The target is an orphan protein from Pseudoalteromonas.

Target sequence: MRYPWLYTTVSKKPTIKSESCTVLIGAFLLWLPLNSHAHQLKAALSTVVVNEASGELELTHRYYLHDVEHAVAHLFGDEVDIFSADQHKFVKYVHAHIRLKQPNGQILPLRNIGARIKKPFFFVYQQSVLPDNIAQLSMQNTVLRDVWCTQINMVNFKIQNVTRTLHFDGNDDWLSVNVKP

Starting nanobody, numbered sequentially along the chain: QVQLVESGGGLVQAGDSLRVSCAGSGFTFSSKSMGWFRQAPGKEREFVASIADDGYTNYADSVRGRFTISRDNAESMMYLQMNSLKPEDTAVYYCAALRYDIVLFYDSSPVDYWGQGTQVTVSS

This is the structural model for those sequences.
């Protein structure tokens, strides 16, 4: 009769396709030259500035249009047409995957302003309130990281005459940036 | 100084066509996203159509397939061709210049400059 604990260590299905991406499996795939597309960088660039007239934060998110087209087909189905009224689905998705908070833990609401296709990019615009005397912001940014485990989201904070960058990859969750010189 | 001047409004019958125009001055027209909004009596101002600097367009569902937005950057003009007009299209139509380079938006907050409006009345 076999020992039960040897049987109970059986096959956990890998959950690597979930919202968390384990790099170790991807690293082994990088040694397979037949998978040249597996080496392609998936990246997005965002900029956060203060609007001088309103005193509010403005967020501009730049995604590759090709990546957005594939992502919306995966997320919402093949019938979705991002070149029509269905742009709002991606904008809503982005809104659900980006959060801001201040040091006291209070979430700063993001408001969707709009979107624009300007090939080869898809732009999303958001706004938030900037609290008085703030020295630090924390961001969560998981956009497209539930679609590709290699997605990198770079965010440039251009606030109070300084530029500071957050790099969201792997299993990154909340990252913080100093916004005071 | 920035000015947006609408023209071409009027009284028409249901099923008719009408074209409204917007002349822009005091800014670089060719670099701006532009739009049309409308306001019926007792209602909030609503989005109708938008056009980017490169001609990329968006429409409200209520007008898609009936209305066509266009622009002439050389003449600093924007147009709205309104076909198959219905009584519910009766409104003041406003030209708008946008602060952002967008065509999809959720309210009028992205609008930098408004025109004075032109009345369109569709009788049954």
């Amino acid at each position: 009769m076999r020992y039960p604990w040897l049987y109970t260590t059986v096959s956990k299905k890998p959950t690597i396709k979930s919202e968390s991406c384990t790099v170790l499996i991807g690293a082994f795939l990088l040694w397979l030259p037949l998978n040249s597309h597996a080496h392609q960088l998936k990246a997005a660039l965002s900029t956060v500035v203060v609007n001088e007239a309103s005193g509010e934060l403005e967020l501009t998110h730049r995604y590759y249009l090709h990546d957005v087209e594939h992502a919306v087909a995966h997320l919402f189905g093949d019938e979705v047409d991002i070149f029509s009224a269905d742009q709002h689905k991606f904008v809503k998705y982005v809104h659900a995957h980006i959060r801001l908070k201040q040091p006291n833990g209070q979430i700063l609401p993001l408001r969707n302003i709009g979107a624009r296709i300007k090939k080869p990019f898809f732009f999303v615009y958001q706004q938030s309130v900037l609290p008085d005397n703030i020295a630090q912001l924390s961001m969560q940014n998981t956009v497209l990281r539930d679609v590709w485990c290699t997605q990198i989201n770079m965010v440039n904070f251009k606030i109070q005459n300084v530029t500071r960058t957050l790099h969201f990859d792997g299993n990154d969750d909340w990252l913080s940036v100093n916004v005071k010189p | 100084q920035v000015q947006l001047v609408e023209s071409g409004g009027g009284l028409v019958q249901a099923g008719d066509s009408l074209r409204v125009s917007c002349a822009g001055s005091g800014f670089t027209f060719s670099s701006k996203s532009m739009g049309w909004f409308r306001q019926a009596p007792g209602k909030e101002r609503e989005f109708v159509a938008s056009i980017a600097d490169d001609g990329y367009t968006n429409y409200a569902d209520s007008v898609r397939g009936r209305f066509t937005i266009s622009r002439d950057n050389a003449e600093s003009m924007m147009y709205l061709q309104m076909n198959s007009l219905k009584p519910e299209d009766t409104a003041v139509y406003y030209c708008a210049a946008l602060r952002y380079d967008i065509v999809l938006f959720y309210d009028s907050s992205p609008v930098d400059y408004w025109g004075q409006g032109t009345q369109v009345t569709v009788s049954s």

All structures and binding effects here are predictions from modelled interfaces, not measurements.

The first design makes the replacement Tyr56→Asp in the binder's CDR2 and is predicted to outperform the starting nanobody. The tyrosine hydrogen-bonds to target Gln87 and the Phe83 backbone and rests against Ile117. Aspartate trades these contacts for a salt bridge to target Arg116, suggesting that negative charge suits this basic patch. This design becomes the current lead.

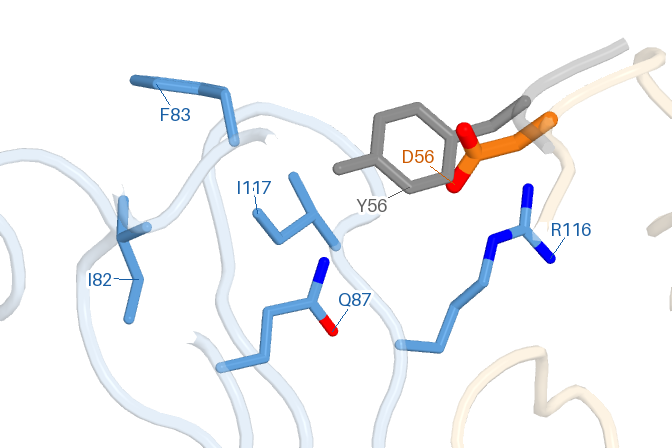
Tyr56→Asp, with the old side chain in gray, the new one in orange, and target residues including Phe83, Gln87, Arg116 and Ile117 in blue. In every panel, a dashed line is a polar contact in that particular model; a bond that most other predictions lack is treated as absent in the text.

Modeling suggests that with Asp53→Gly, also in CDR2, the binder retains its affinity. The salt bridge from this position to target Arg116 disappears, as does binder Ala52's contact with that arginine, while binder Tyr106 gains contact with target His88. Neighbouring acidic residues may make the bridge dispensable. The lead keeps Asp53.

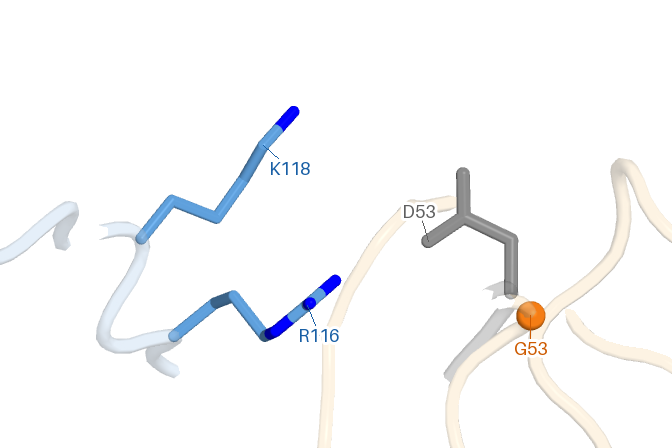
Asp53→Gly beside target Arg116 and Lys118.

In the modelled complex, Tyr106→Phe in CDR3 is an affinity-reducing replacement. The ring still lies against target Val91 and Asn112 and adds Ile113 and Gly114, while binder Tyr100 gains a hydrogen bond to target Gln127. These contacts do not explain the cost of removing the hydroxyl. Tyr106 stays.

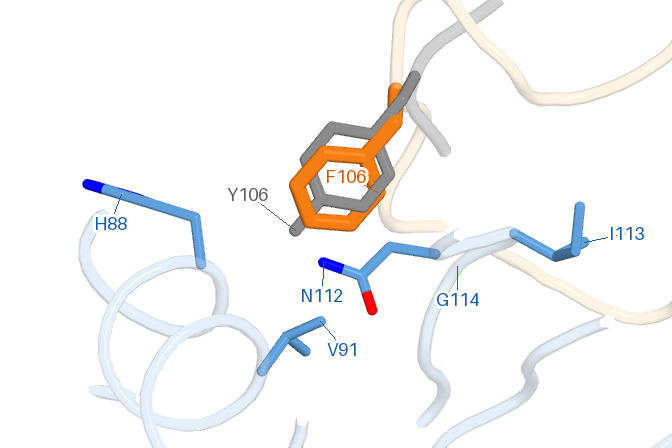
Tyr106→Phe with target Val91, Asn112, Ile113 and Gly114.

With Asp53→Met, the binder is predicted to underperform the current lead. As with glycine, binder positions 52 and 53 lose their contacts with target Arg116. Since glycine is tolerated, the penalty probably comes from placing a longer, nonpolar side chain with no steady partner beside a charged patch.

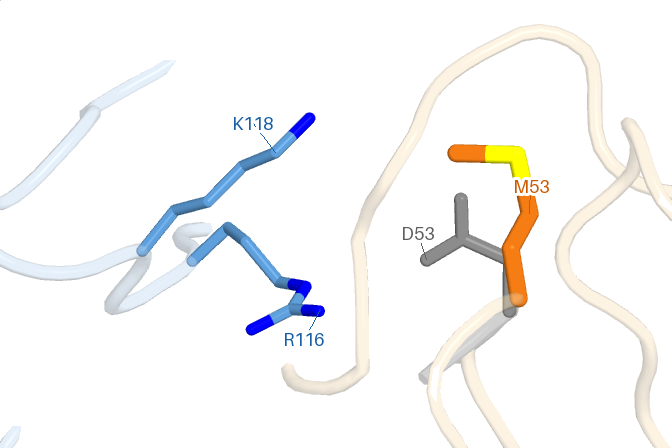
Asp53→Met beside target Arg116 and Lys118.

Modeling Phe105→Trp in CDR3 suggests a large loss of affinity. Phenylalanine only grazes target Ile113 and Gly114, and the tryptophan design has no reliable placement on the target. The larger ring may crowd the interface or distort the loop.

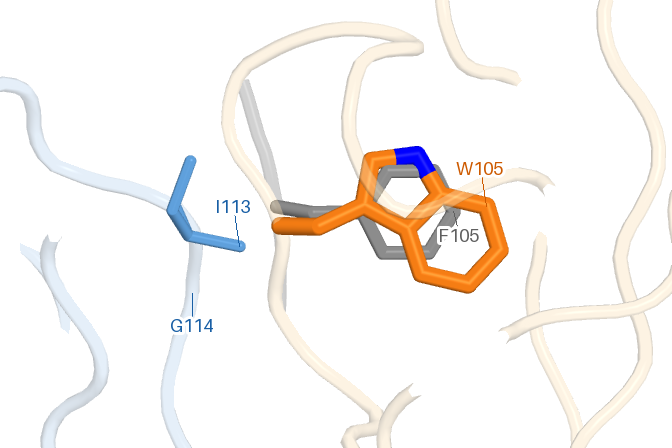
Phe105→Trp near target Ile113 and Gly114.

For the binder in complex with the target, Tyr106→Gln is predicted to reduce affinity sharply. Tyrosine covers target Val91 and Asn112, whereas the glutamine design yields no trustworthy bound structure. A flexible polar side chain is plausibly a poor substitute for the broad ring.

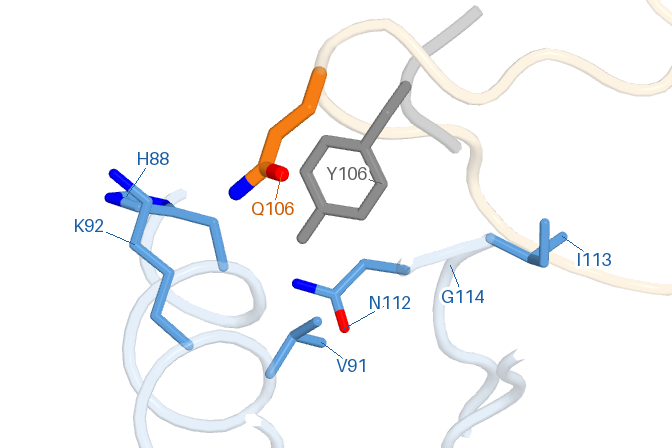
Tyr106→Gln with target His88, Val91, Lys92 and Asn112.

The design carrying Asp54→Tyr in CDR2 is computed to fall far below the current lead. It removes a carboxylate that pairs with target Arg116, and its binding geometry is too uncertain to describe. Lost charge, added bulk or both could be responsible.

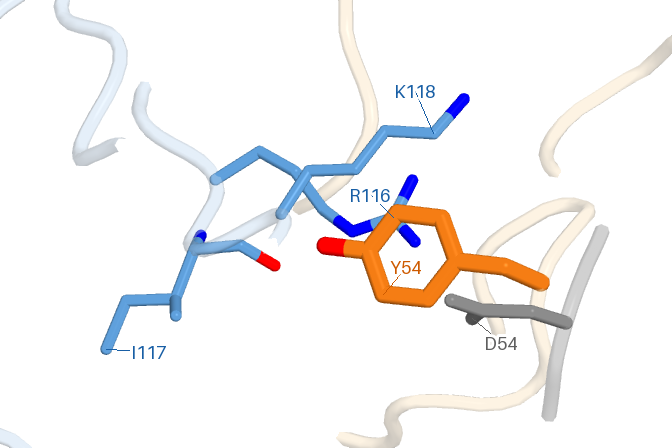
Asp54→Tyr laid onto the earlier design's pose, with target Arg116, Ile117 and Lys118.

Modeling indicates that upon Tyr106→Gly, the binder loses much of its affinity. The ring that meets target Val91 and Asn112 is gone, and no dependable complex emerges. In this lead, the loop appears to rely on tyrosine for its seating.

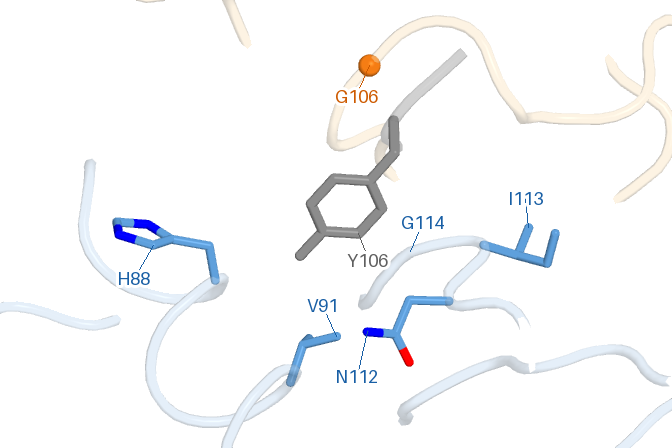
Tyr106→Gly with target His88, Val91 and Asn112.

Tyr100→Phe in CDR3 is an affinity-neutral replacement in the predicted complex. The hydrogen bond to target Glu58 is lost, but the ring keeps its contacts with Glu58 and Ile113 and adds Tyr125. Binder Asp56 also loses its bridge to target Arg116. The ring seems able to serve without its hydroxyl, though the lead keeps Tyr100.

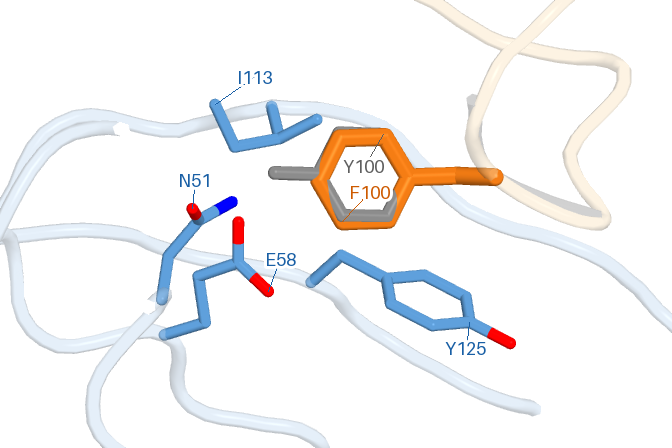
Tyr100→Phe among target Asn51, Glu58, Ile113 and Tyr125.

With Leu104→Thr in CDR3, the binder is expected to underperform the current lead. Leucine nestles against target Gln87, His88 and Ala115. Threonine keeps the backbone hydrogen bond with Ala115 and adds a hydrogen bond to Gln87, but no longer reaches His88; the bridge from binder Asp56 to target Arg116 also goes. The new polar contact apparently cannot make up for leucine's nonpolar fit.

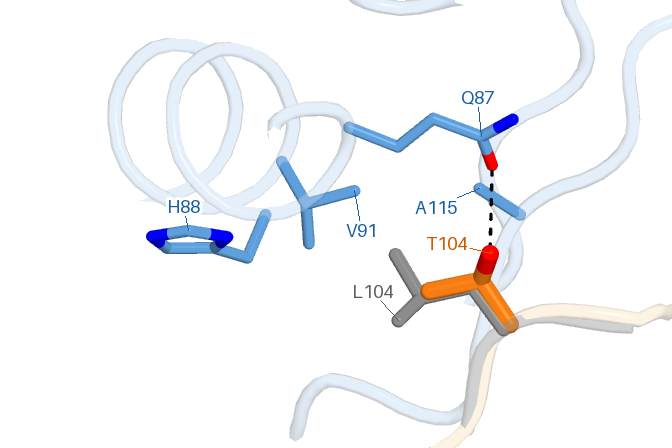
Leu104→Thr with target Gln87, His88, Val91 and Ala115.

Modeling suggests that Leu104→Gly weakens binding severely. No side chain remains to fill the space by target Gln87, His88 and Ala115, and the binder cannot be placed with confidence. Glycine could in principle still form the backbone hydrogen bond, so that capacity alone seems insufficient.

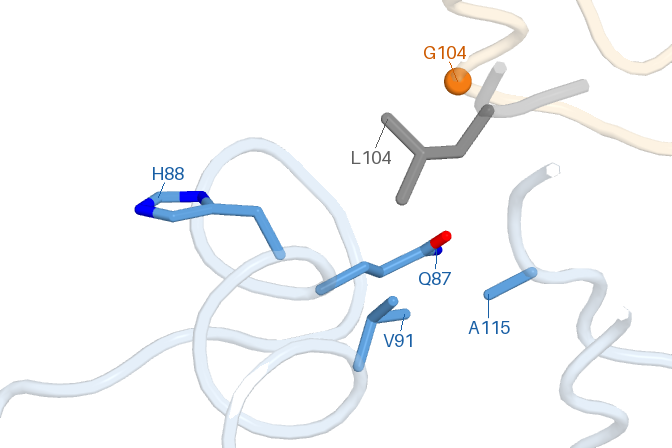
Leu104→Gly with target Gln87, His88, Val91 and Ala115.

In the computed complex, Val103→Thr in CDR3 is an affinity-enhancing replacement. Both residues pair backbone to backbone with target Ala115 and lean on Arg116, so the contact changes lie elsewhere. Binder framework residue Arg64 gains a hydrogen bond to target Ser84 and contact with Ala85, and binder Asp101 settles against target Arg116. Meanwhile binder Ala52 and Asp56 lose their contacts with Arg116, and Asp101 loses its bridge to target Lys118. Threonine, shaped like valine but polar, may better suit these charged surroundings. This design becomes the current lead, carrying Asp56 and Thr103.

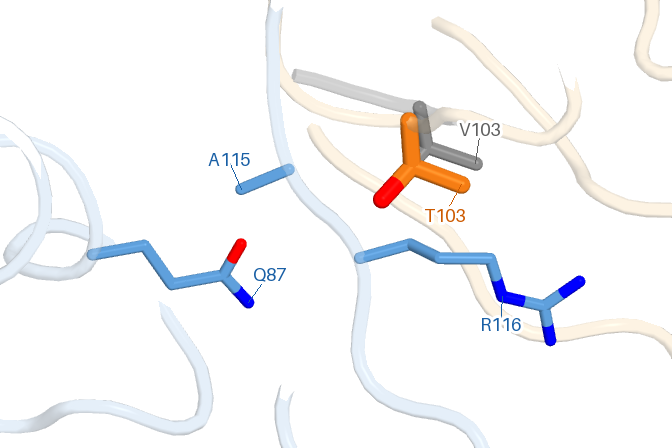
Val103→Thr beside target Gln87, Ala115 and Arg116.

With Phe105→Leu, the binder is predicted to outperform the current lead. Phenylalanine brushes target Ile113 and Gly114, and leucine only Ile113. Around it, binder Ala52 regains target Arg116, binder Asp101 regains target Lys118, and binder Tyr106 reaches target Gly114. Binder Thr103 leaves Arg116, and binder Arg64 loses a hydrogen bond to target Ser84, though it bonds to that residue's backbone. The smaller side chain probably helps indirectly, by letting the loop settle. Leu105 joins the lead.

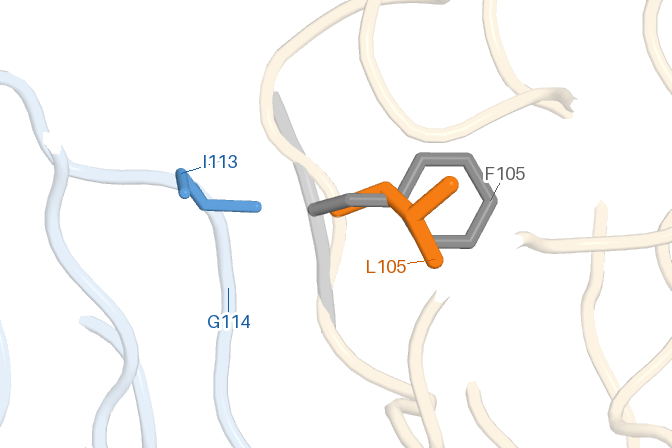
Phe105→Leu near target Ile113 and Gly114.

Modeling Tyr106→Gly again, now alongside Thr103 and Leu105, suggests that the binder retains its affinity. Ring contacts with target Val91, Asn112 and Gly114 give way to a backbone hydrogen bond with Ile113. Binder Asp107 and Ser108 pair their backbones with target Asn112, and Ser108 also bonds to target Gln127. Binder Ala52, Arg64 and Asp101 lose their respective links to target Arg116, Ser84 and Lys118. Backbone pairing seems to compensate for the ring here, as it did not in the earlier lead. Tyr106 is kept.

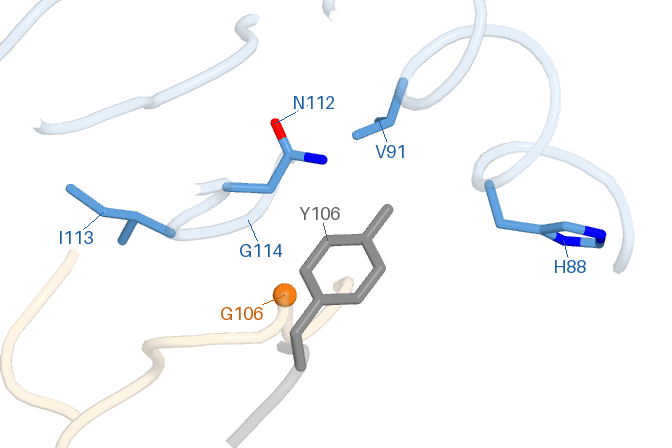
Tyr106→Gly with target Val91, Asn112, Ile113 and Gly114.

For the bound nanobody, Asp101→Tyr in CDR3 is predicted to be strongly affinity-reducing. Aspartate bridges target Arg116 and Lys118, while the tyrosine design finds no convincing binding mode. As at binder position 54, a bulky neutral ring appears to be a poor exchange for an acid facing this basic patch.

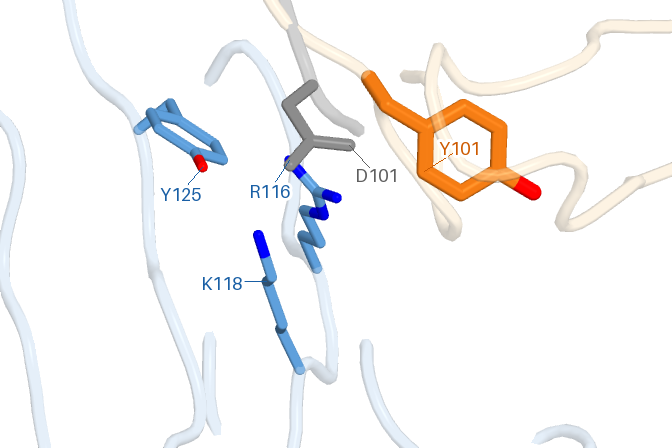
Asp101→Tyr with target Arg116, Lys118 and Tyr125.

The Leu104→Ile design is computed to underperform the current lead. Isoleucine preserves the contacts with target Gln87 and Ala115, including the backbone bond, but misses His88. Binder Arg64 lets go of target Ser84 and Ala85, while binder Tyr100 gains target Tyr125. Isoleucine and threonine both branch close to the backbone and both lose His88, suggesting that shape matters as well as hydrophobicity. Leu104 stays.

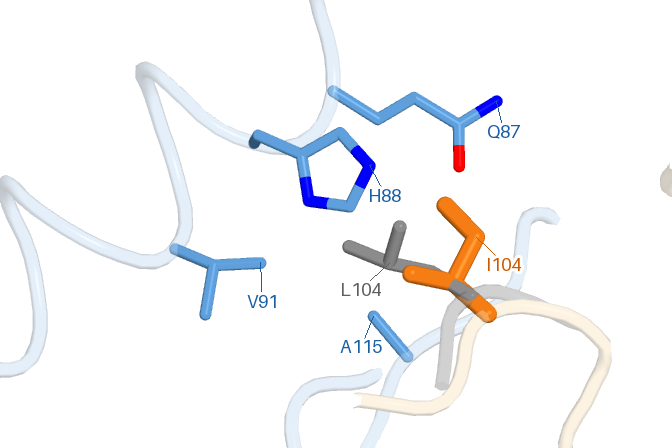
Leu104→Ile with target Gln87, His88, Val91 and Ala115.

The best design overall combines Tyr56→Asp, Val103→Thr and Phe105→Leu. Its interface is confidently modelled, and it is predicted to far outperform the starting nanobody.

Final sequence: QVQLVESGGGLVQAGDSLRVSCAGSGFTFSSKSMGWFRQAPGKEREFVASIADDGDTNYADSVRGRFTISRDNAESMMYLQMNSLKPEDTAVYYCAALRYDITLLYDSSPVDYWGQGTQVTVSS

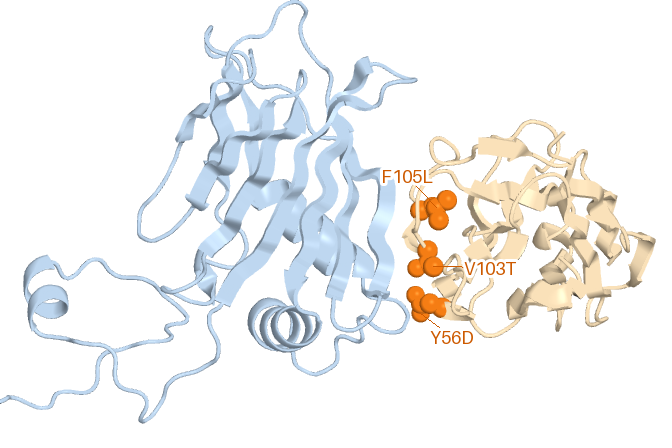
The whole final complex, with the target in pale blue, the binder in pale orange and the side chains that differ from the start as orange spheres.

The predictions favor a binder whose CDR3 runs along the target strand from Arg111 to Lys118, with binder positions 103 and 104 pairing their backbones with target Ala115. Acidic side chains meet the strand's positive charges: binder Asp54 and Asp101 engage target Arg116, and Asp101 also reaches Lys118. Tyrosine is strongly disfavored at either position, while binder Asp53 can give way to glycine but not methionine. Aspartate is preferred to tyrosine at binder position 56, although its salt bridge is absent from the final complex.

For packing, the predictions favor leucine at binder position 104, against target Gln87, His88 and Ala115, over isoleucine, threonine and especially glycine. They also favor threonine over valine at binder position 103, and leucine at 105, where tryptophan is best avoided. Binder position 100 accepts tyrosine or phenylalanine. Tyrosine is the safest choice at 106, where glycine is tolerated only in the loop carrying Thr103 and Leu105. Binder Ile102 against target Gly114, Ala115 and Tyr125, binder Asp107 and Ser109 at target Arg111, and binder Arg64 at target Ser84 round out the modelled interface, though their preferences remain untested.